Biochemist: The target is an Rha family transcriptional regulator from Pseudomonadota.

Target sequence: MTPLKKAIFVFGREHIAQAAGVSSPSLVSHWVRRGVPPKHCKAIEKATDGLVTAHDLRPDIFPTPDNLPTEVNQ

Starting nanobody binder: QVQLVESGGGLVQAGGSLRLSCAASGRGIRVLNMGWFRQAPGKERDIVAAIYMDSGSAYYADSVKGRFTISRDNAKNTVYLQMNSLKPEDTAVYYCNAPVSYEGSPYTRISWGQGTQVTVSS

The two are predicted to dock like this:
């Protein structure tokens, strides 16, 4: 199952659409085929509490795992 | 305020079974999906299974397919996880999750339960 389909199945299209600021849940369904627009990836990550990350959604845009809890360390 | 309460965890020998329950409560809430996640010590929280409350359509992680069954009682906003053929690798805290909306609002918020411990001894 793709990362976006997992997010939709667990949280619902309505929740994902709300997080992305789009008016129609059907736009989220279209992203399954077309890819998630990069500008929405971080919002979706936050809306899923990190279940799917921006890297998971668009690894071509977000190559690092910055969506993990940030650690101030060495 | 919405509350998710998990129950049914415990200690069981490998090959055994457990049944988890999670009830969502709160005034004027609508629960669209519910799911089970688990987190073993030192590991990330990971999805186990999820279900659409209205249709009963379900998703399972590959590691539990054929052993675990998710079901729901939509009238009670309750989800169940029947866990059969348990393995030591299934040892984790199991969390219930739901996106919840309130009557009169189009917005949802994610709600998590407190977790219930499942321990499978070899």
């Amino acid at each position: 199952m793709t990362p976006l389909k997992k997010a939709i199945f667990v949280f619902g299209r309505e929740h994902i659409a709300q997080a992305a600021g789009v008016s129609s849940p059907s736009l989220v369904s279209h992203w399954v085929r077309r890819g998630v627009p990069p500008k929405h990836c971080k919002a979706i990550e936050k809306a899923t509490d990190g279940l799917v990350t921006a890297h998971d959604l668009r690894p071509d845009i977000f190559p690092t795992p910055d969506n993990l809890p940030t650690e101030v360390n060495q | 305020q919405v509350q998710l309460v998990e129950s049914g965890g415990g200690l069981v020998q490998a090959g055994g079974s457990l049944r988890l329950s999670c009830a969502a409560s709160g005034r004027g809430i609508r629960v669209l999906n519910m799911g089970w996640f688990r987190q073993a010590p030192g590991k990330e929280r990971d999805i186990v299974a999820a279900i659409y409350m209205d249709s009963g359509s379900a998703y399972y992680a590959d590691s539990v397919k054929g052993r675990f069954t998710i079901s729901r009682d939509n009238a009670k906003n309750t989800v169940y996880l029947q866990m059969n053929s348990l393995k030591p690798e299934d040892t984790a805290v199991y969390y219930c999750n739901a996106p919840v909306s309130y009557e009169g609002s189009p917005y949802t918020r994610i709600s998590w339960g407190q977790g219930t411990q499942v321990t499978v001894s070899s």

Structural biologist: Every structure and change in binding here is predicted, not measured.

Biochemist: Numbering sequentially along each chain, the first step is Pro99Val/Tyr107Arg in the binder's CDR3. The starting design has no reliable pose, so neither old residue has known contacts. How does predicted affinity change?

Structural biologist: Predicted affinity rises, and this becomes the working design. Val99 rests against target Phe11 and His15, while Arg107 grazes target Gln18. A compact hydrophobic valine plausibly suits those rings, but neither edit can be credited alone.

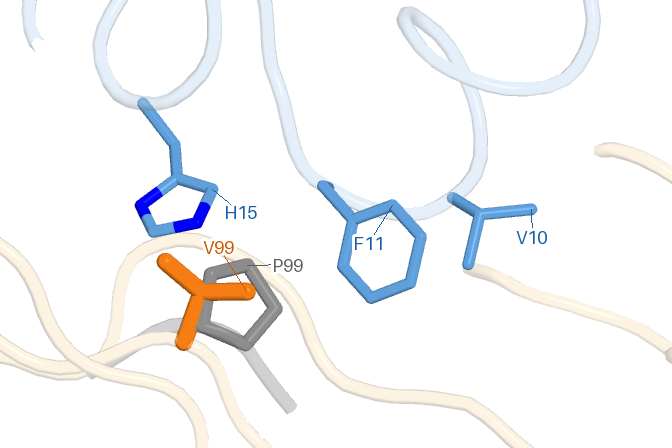
Pro99Val beside target Val10, Phe11 and His15, with the old side chain gray, the new one orange and target residues blue. The close-ups each come from a single predicted structure, whose polar contacts are dashed; the discussion ignores those that don't recur across predictions.

Biochemist: In CDR3, Asn97 just brushes target Phe11. Asn97Arg: keep or toss, binding-wise?

Structural biologist: Either; predicted binding is about the same, so the working design retains Asn97. Arg97 hydrogen-bonds to the backbone of target Val10. Binder Tyr59 gains contact with that valine while binder Phe37 loses target Leu51, so gains and losses may cancel.

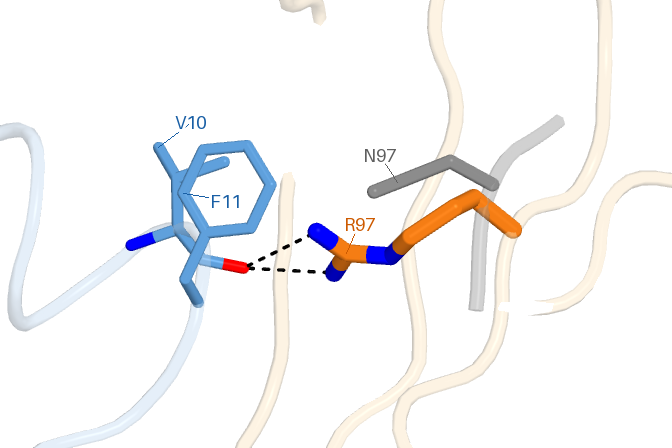
Asn97Arg beside target Val10 and Phe11.

Biochemist: In CDR2, Ala50 sits against target Val10, while Tyr52 hydrogen-bonds to the backbone of target Ile8 and lies against target Phe9 and Gly12. Is Ala50Leu/Tyr52Asp worth it?

Structural biologist: Probably not; binding is predicted to fall sharply, and the pair is dropped. No dependable pose remains. Leucine may crowd target Val10, or aspartate may put an unwelcome charge against a nonpolar patch.

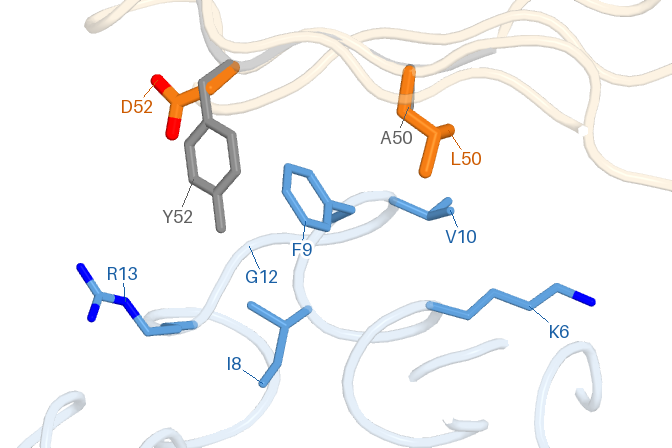
Ala50Leu/Tyr52Asp laid onto the earlier design's pose, near target Ile8, Phe9, Val10 and Gly12.

Biochemist: In CDR1, Leu32 skims target Glu14. Its neighbor Asn33 hydrogen-bonds to the backbone of target Phe9 and contacts target Phe11. Would Leu32Phe/Asn33Asp hurt how the binder sticks?

Structural biologist: Yes, it's predicted to hurt badly, so neither edit stays. The binder can't be placed with confidence. Aspartate lacks asparagine's amide donor and probably can't bond to a backbone carbonyl, though the bulkier phenylalanine could also contribute.

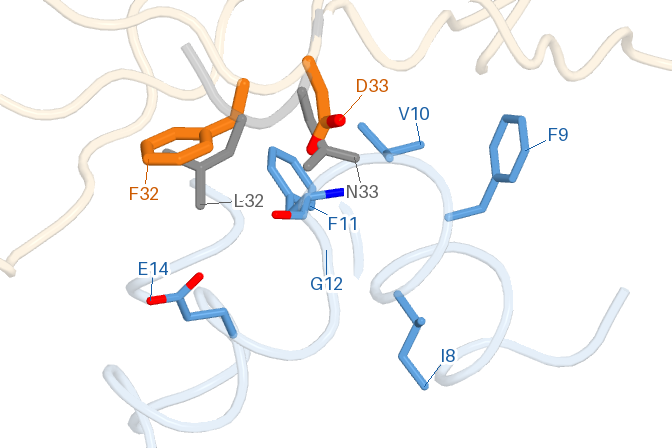
Leu32Phe/Asn33Asp near target Phe9, Phe11 and Glu14.

Biochemist: Take binder Asn33 alone, with those contacts to target Phe9 and Phe11. Estimate whether Asn33Arg improves, impairs or maintains binding.

Structural biologist: It likely impairs predicted binding, and Asn33 stays. The pose becomes uncertain. Arginine can donate hydrogen bonds, but is probably too long to make this one from the same position.

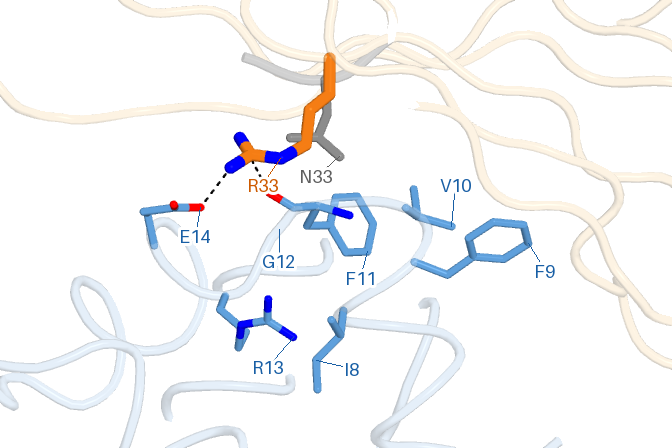
Asn33Arg near target Phe9, Val10 and Phe11.

Biochemist: Ala58 in CDR2 makes only glancing contact with target Phe9. Describe the change in predicted affinity from Ala58Thr.

Structural biologist: Predicted affinity holds steady, and the working design is unchanged. Thr58 has the same faint contact, and binder Trp112 picks up target Leu51. Position 58 seems too peripheral for a small change to matter.

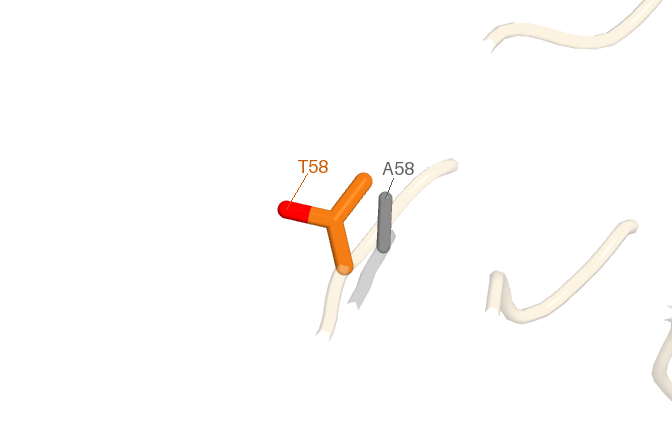
Ala58Thr, with no target residue close enough to draw.

Biochemist: Binder Tyr52 has its backbone bond to target Ile8 and its contacts with target Phe9 and Gly12, while Ser57, also in CDR2, brushes target Phe9. Tyr52Asn/Ser57Asp: keep or toss?

Structural biologist: Keep; predicted binding improves, and both edits join the working design. Asn52 has no consistent target contact, and Asp57 still only brushes target Phe9, so the contacts don't explain the gain. The tyrosine looked useful, yet in this combination it is dispensable.

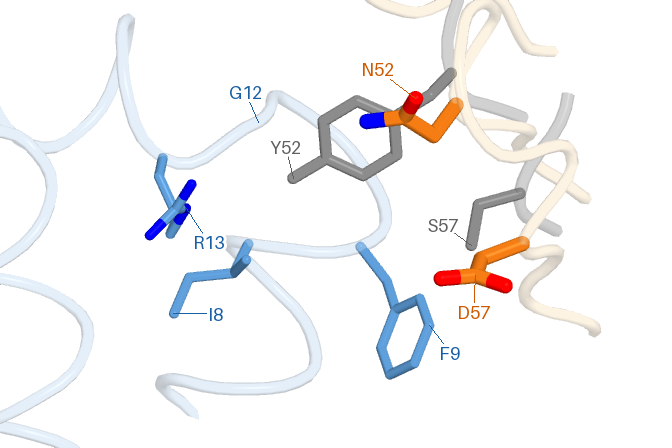
Tyr52Asn/Ser57Asp near target Ile8, Phe9, Gly12 and Arg13.

Biochemist: Back to binder Ala58, at the fringe of target Phe9. Is Ala58Ser worth it?

Structural biologist: Not for binding; no real change is expected, so alanine stays. Ser58 hardly reaches target Phe9, and binder Asn33 adds a contact with target Val10. The new hydroxyl apparently finds no partner on the target.

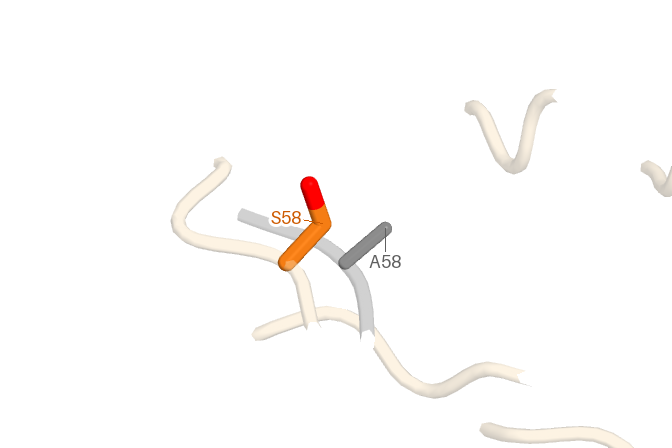
Ala58Ser, with no target residue near enough to show.

Biochemist: Binder Asn33 bonds to the target's Phe9 backbone and touches its Phe11, while binder Ala50 meets its Val10. Would Asn33Tyr/Ala50Leu hurt binding?

Structural biologist: Yes, it's predicted to hurt a great deal, and both are discarded. No convincing pose emerges. Each edit adds bulk where the chains already meet, so crowding is plausible. Leu50 has now appeared in two large losses, but never alone.

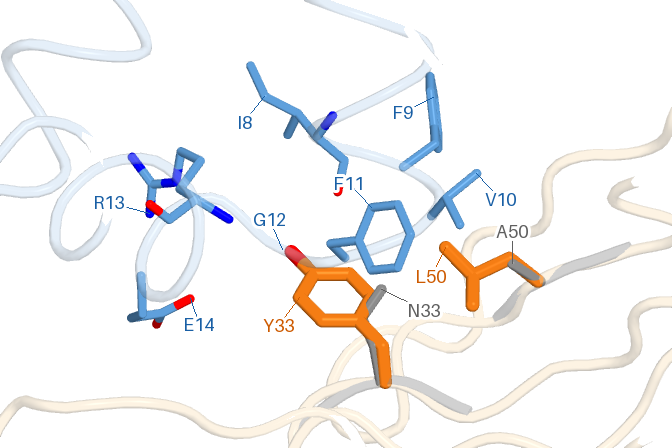
Asn33Tyr/Ala50Leu laid onto the earlier design's pose, near target Phe9, Val10 and Phe11.

Biochemist: Asn33Gly/Ala58Leu removes the binder side chain meeting target Phe9 and Phe11, and enlarges the one grazing target Phe9. Does it improve, impair or maintain binding?

Structural biologist: It's expected to impair binding severely, so it isn't adopted. Again there is no trustworthy pose. Glycine gives up the amide's hydrogen bond and may loosen CDR1, although Leu58 could share the blame.

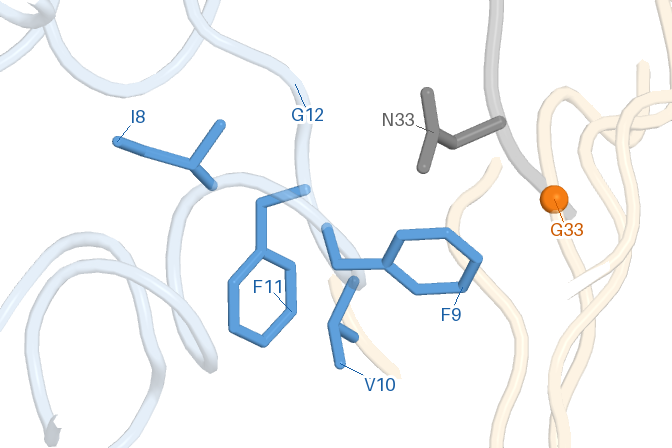
Asn33Gly near target Phe9, Val10 and Phe11.

Biochemist: In CDR3, Thr108 lies against target His15 and hydrogen-bonds to it and to target Gln18, which the binder's backbone also bonds to there. Binder Ile110 leans on target Phe11 and His15. What happens to predicted affinity with Thr108Val/Ile110Gln?

Structural biologist: Predicted affinity falls, and the working design stands. Val108 contacts target Glu14 and His15 and keeps the backbone bond, but the side-chain hydrogen bonds vanish. Gln110 retains target Phe11 and loses target His15. Valine nearly matches threonine's shape, so the missing hydroxyl is a likely cost, though weaker packing at 110 may matter too.

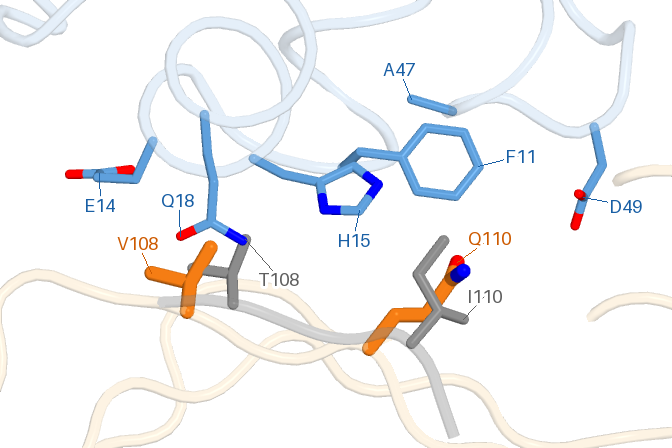
Thr108Val/Ile110Gln near target Phe11, Glu14, His15 and Gln18.

Biochemist: Binder Asn97 lightly touches target Phe11, as binder Arg107 does target Gln18. Keep or toss Asn97Lys/Arg107Ser?

Structural biologist: Either; modelled binding is essentially unaffected, and the pair isn't carried forward. Lys97 hydrogen-bonds to the target's Val10 backbone and rests against its Phe11, while Ser107 stays marginal to target Gln18. The contacts don't show why the added interactions bring no gain.

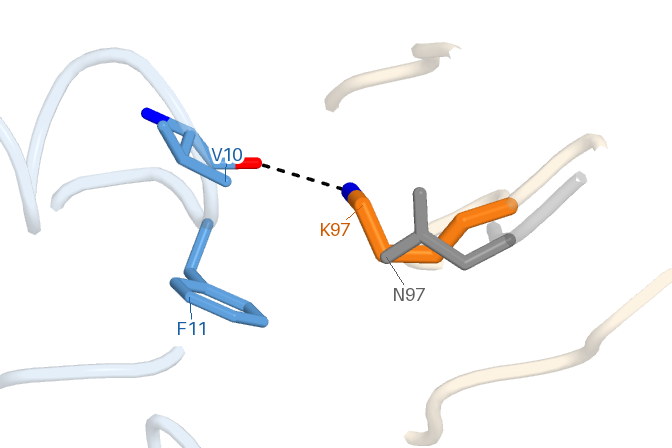
Asn97Lys beside target Val10 and Phe11.

Biochemist: I'm thinking about binder Thr108 again, with its hydrogen bonds to target His15 and Gln18. Is Thr108Ile worth it?

Structural biologist: Probably not; binding is predicted to fall, so threonine stays. Ile108 touches target His15 but makes none of those hydrogen bonds, and binder Val99 loses that histidine too. Together with the valine variant, this suggests that hydrophobic contact can't replace the hydroxyl here.

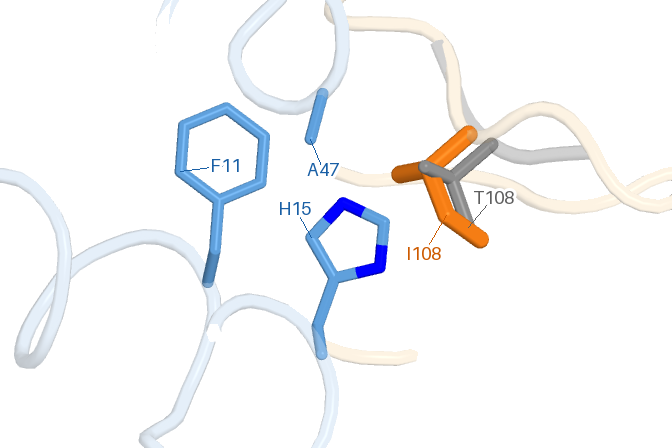
Thr108Ile, with the old binder laid onto the new pose, near target Phe11, His15 and Ala47.

Biochemist: Tyr59 in CDR2 spreads across target Met1, Lys6, Phe9 and Val10, and binder Val99 meets target Phe11 and His15. Would Tyr59Leu/Val99Trp hurt?

Structural biologist: Yes, a large loss of binding is predicted, and both are rejected. The binder no longer has a well-defined pose. Leucine may cover less of the tyrosine's broad patch, and tryptophan may overfill the valine's space; this step can't separate the two.

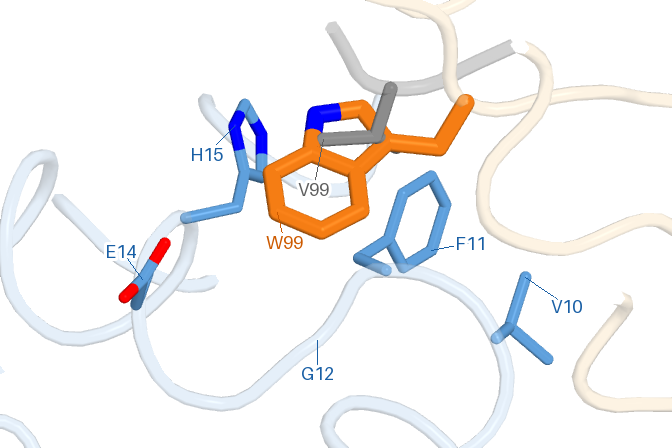
Val99Trp near target Phe11, Glu14 and His15.

Biochemist: Binder Ala50 nestles against target Val10, and binder Arg107 skims target Gln18. Estimate whether Ala50Gly/Arg107Lys improves, impairs or maintains binding.

Structural biologist: It likely impairs predicted binding, so neither is kept. Gly50 loses target Val10 and only grazes target Phe9, while Lys107 skims target Gln18 as before. Lysine preserves the charge, making the lost methyl group the likelier cause, though it isn't isolated.

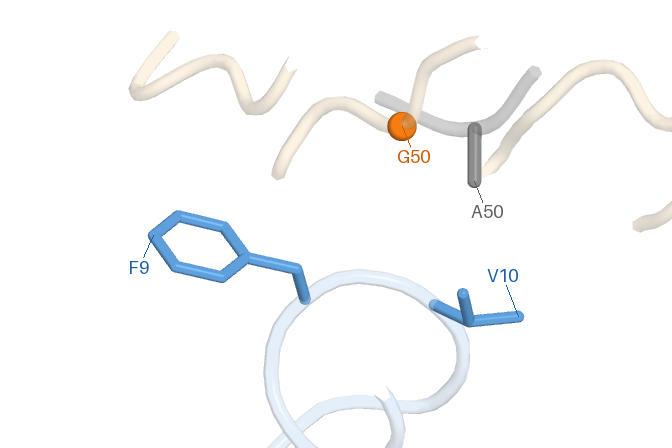
Ala50Gly beside target Phe9 and Val10.

Biochemist: Binder Asn97 still just brushes target Phe11. Describe the change in predicted affinity from Asn97Arg on the current working design.

Structural biologist: Predicted affinity rises sharply, and the edit is kept. Arg97 hydrogen-bonds to the backbone of target Val10, while binder Phe37 loses contact with that valine. Arginine's length presumably lets it reach a carbonyl that asparagine can't. Yet it bonded to that backbone without benefit before Tyr52Asn/Ser57Asp, so its value seems to depend on the rest of the binder, in a way the contacts don't explain.

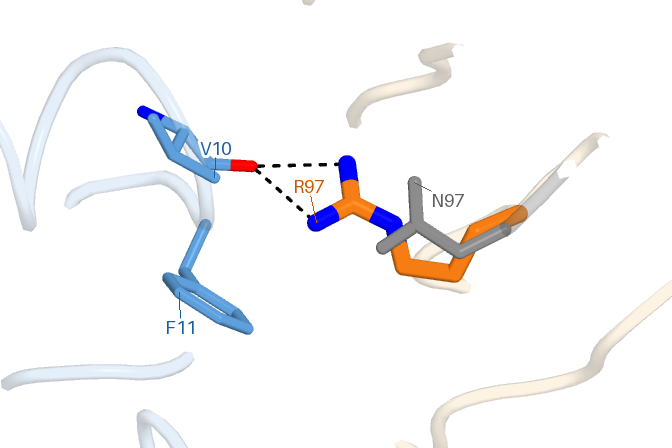
Asn97Arg next to target Val10 and Phe11.

Biochemist: Which design comes out best overall?

Structural biologist: The one carrying Tyr52Asn/Ser57Asp/Asn97Arg/Pro99Val/Tyr107Arg. It is predicted to bind far better than the start, with moderate confidence in the modelled interface.

Final sequence: QVQLVESGGGLVQAGGSLRLSCAASGRGIRVLNMGWFRQAPGKERDIVAAINMDSGDAYYADSVKGRFTISRDNAKNTVYLQMNSLKPEDTAVYYCRAVVSYEGSPRTRISWGQGTQVTVSS

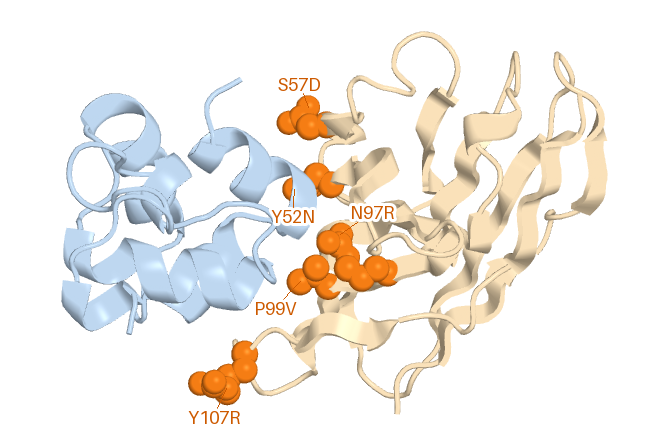
The whole final complex, with the target pale blue, the binder pale orange and side chains that differ from the start as orange spheres.

Biochemist: So what does this target want from a binder?

Structural biologist: The predictions favor close nonpolar packing around the target's helical Phe9, Val10 and Phe11, supported by well-placed hydrogen bonds. On the binder, small Ala50 and framework Ile47 cover target Val10, aromatic Tyr59 spans the patch from target Met1 to Val10, and branched hydrophobic Val99 and Ile110 meet target Phe11 and His15.

For hydrogen bonds, they favor the short amide of binder Asn33 at the target's Phe9 backbone, and the hydroxyl of binder Thr108 at its His15 and Gln18. A long donor, binder Arg97, reaches the target's Val10 backbone, but helps only in the design carrying Asn52 and Asp57, where the aspartate ends up against target Phe9.

Small substitutions at binder position 58 offer little, and 107 looks peripheral. The predictions argue against replacing Asn33 or making Thr108 hydrophobic. Less certainly, since these edits come in pairs, they also disfavor enlarging or shrinking Ala50, removing the ring at 59, adding bulk at 99 and making 110 polar.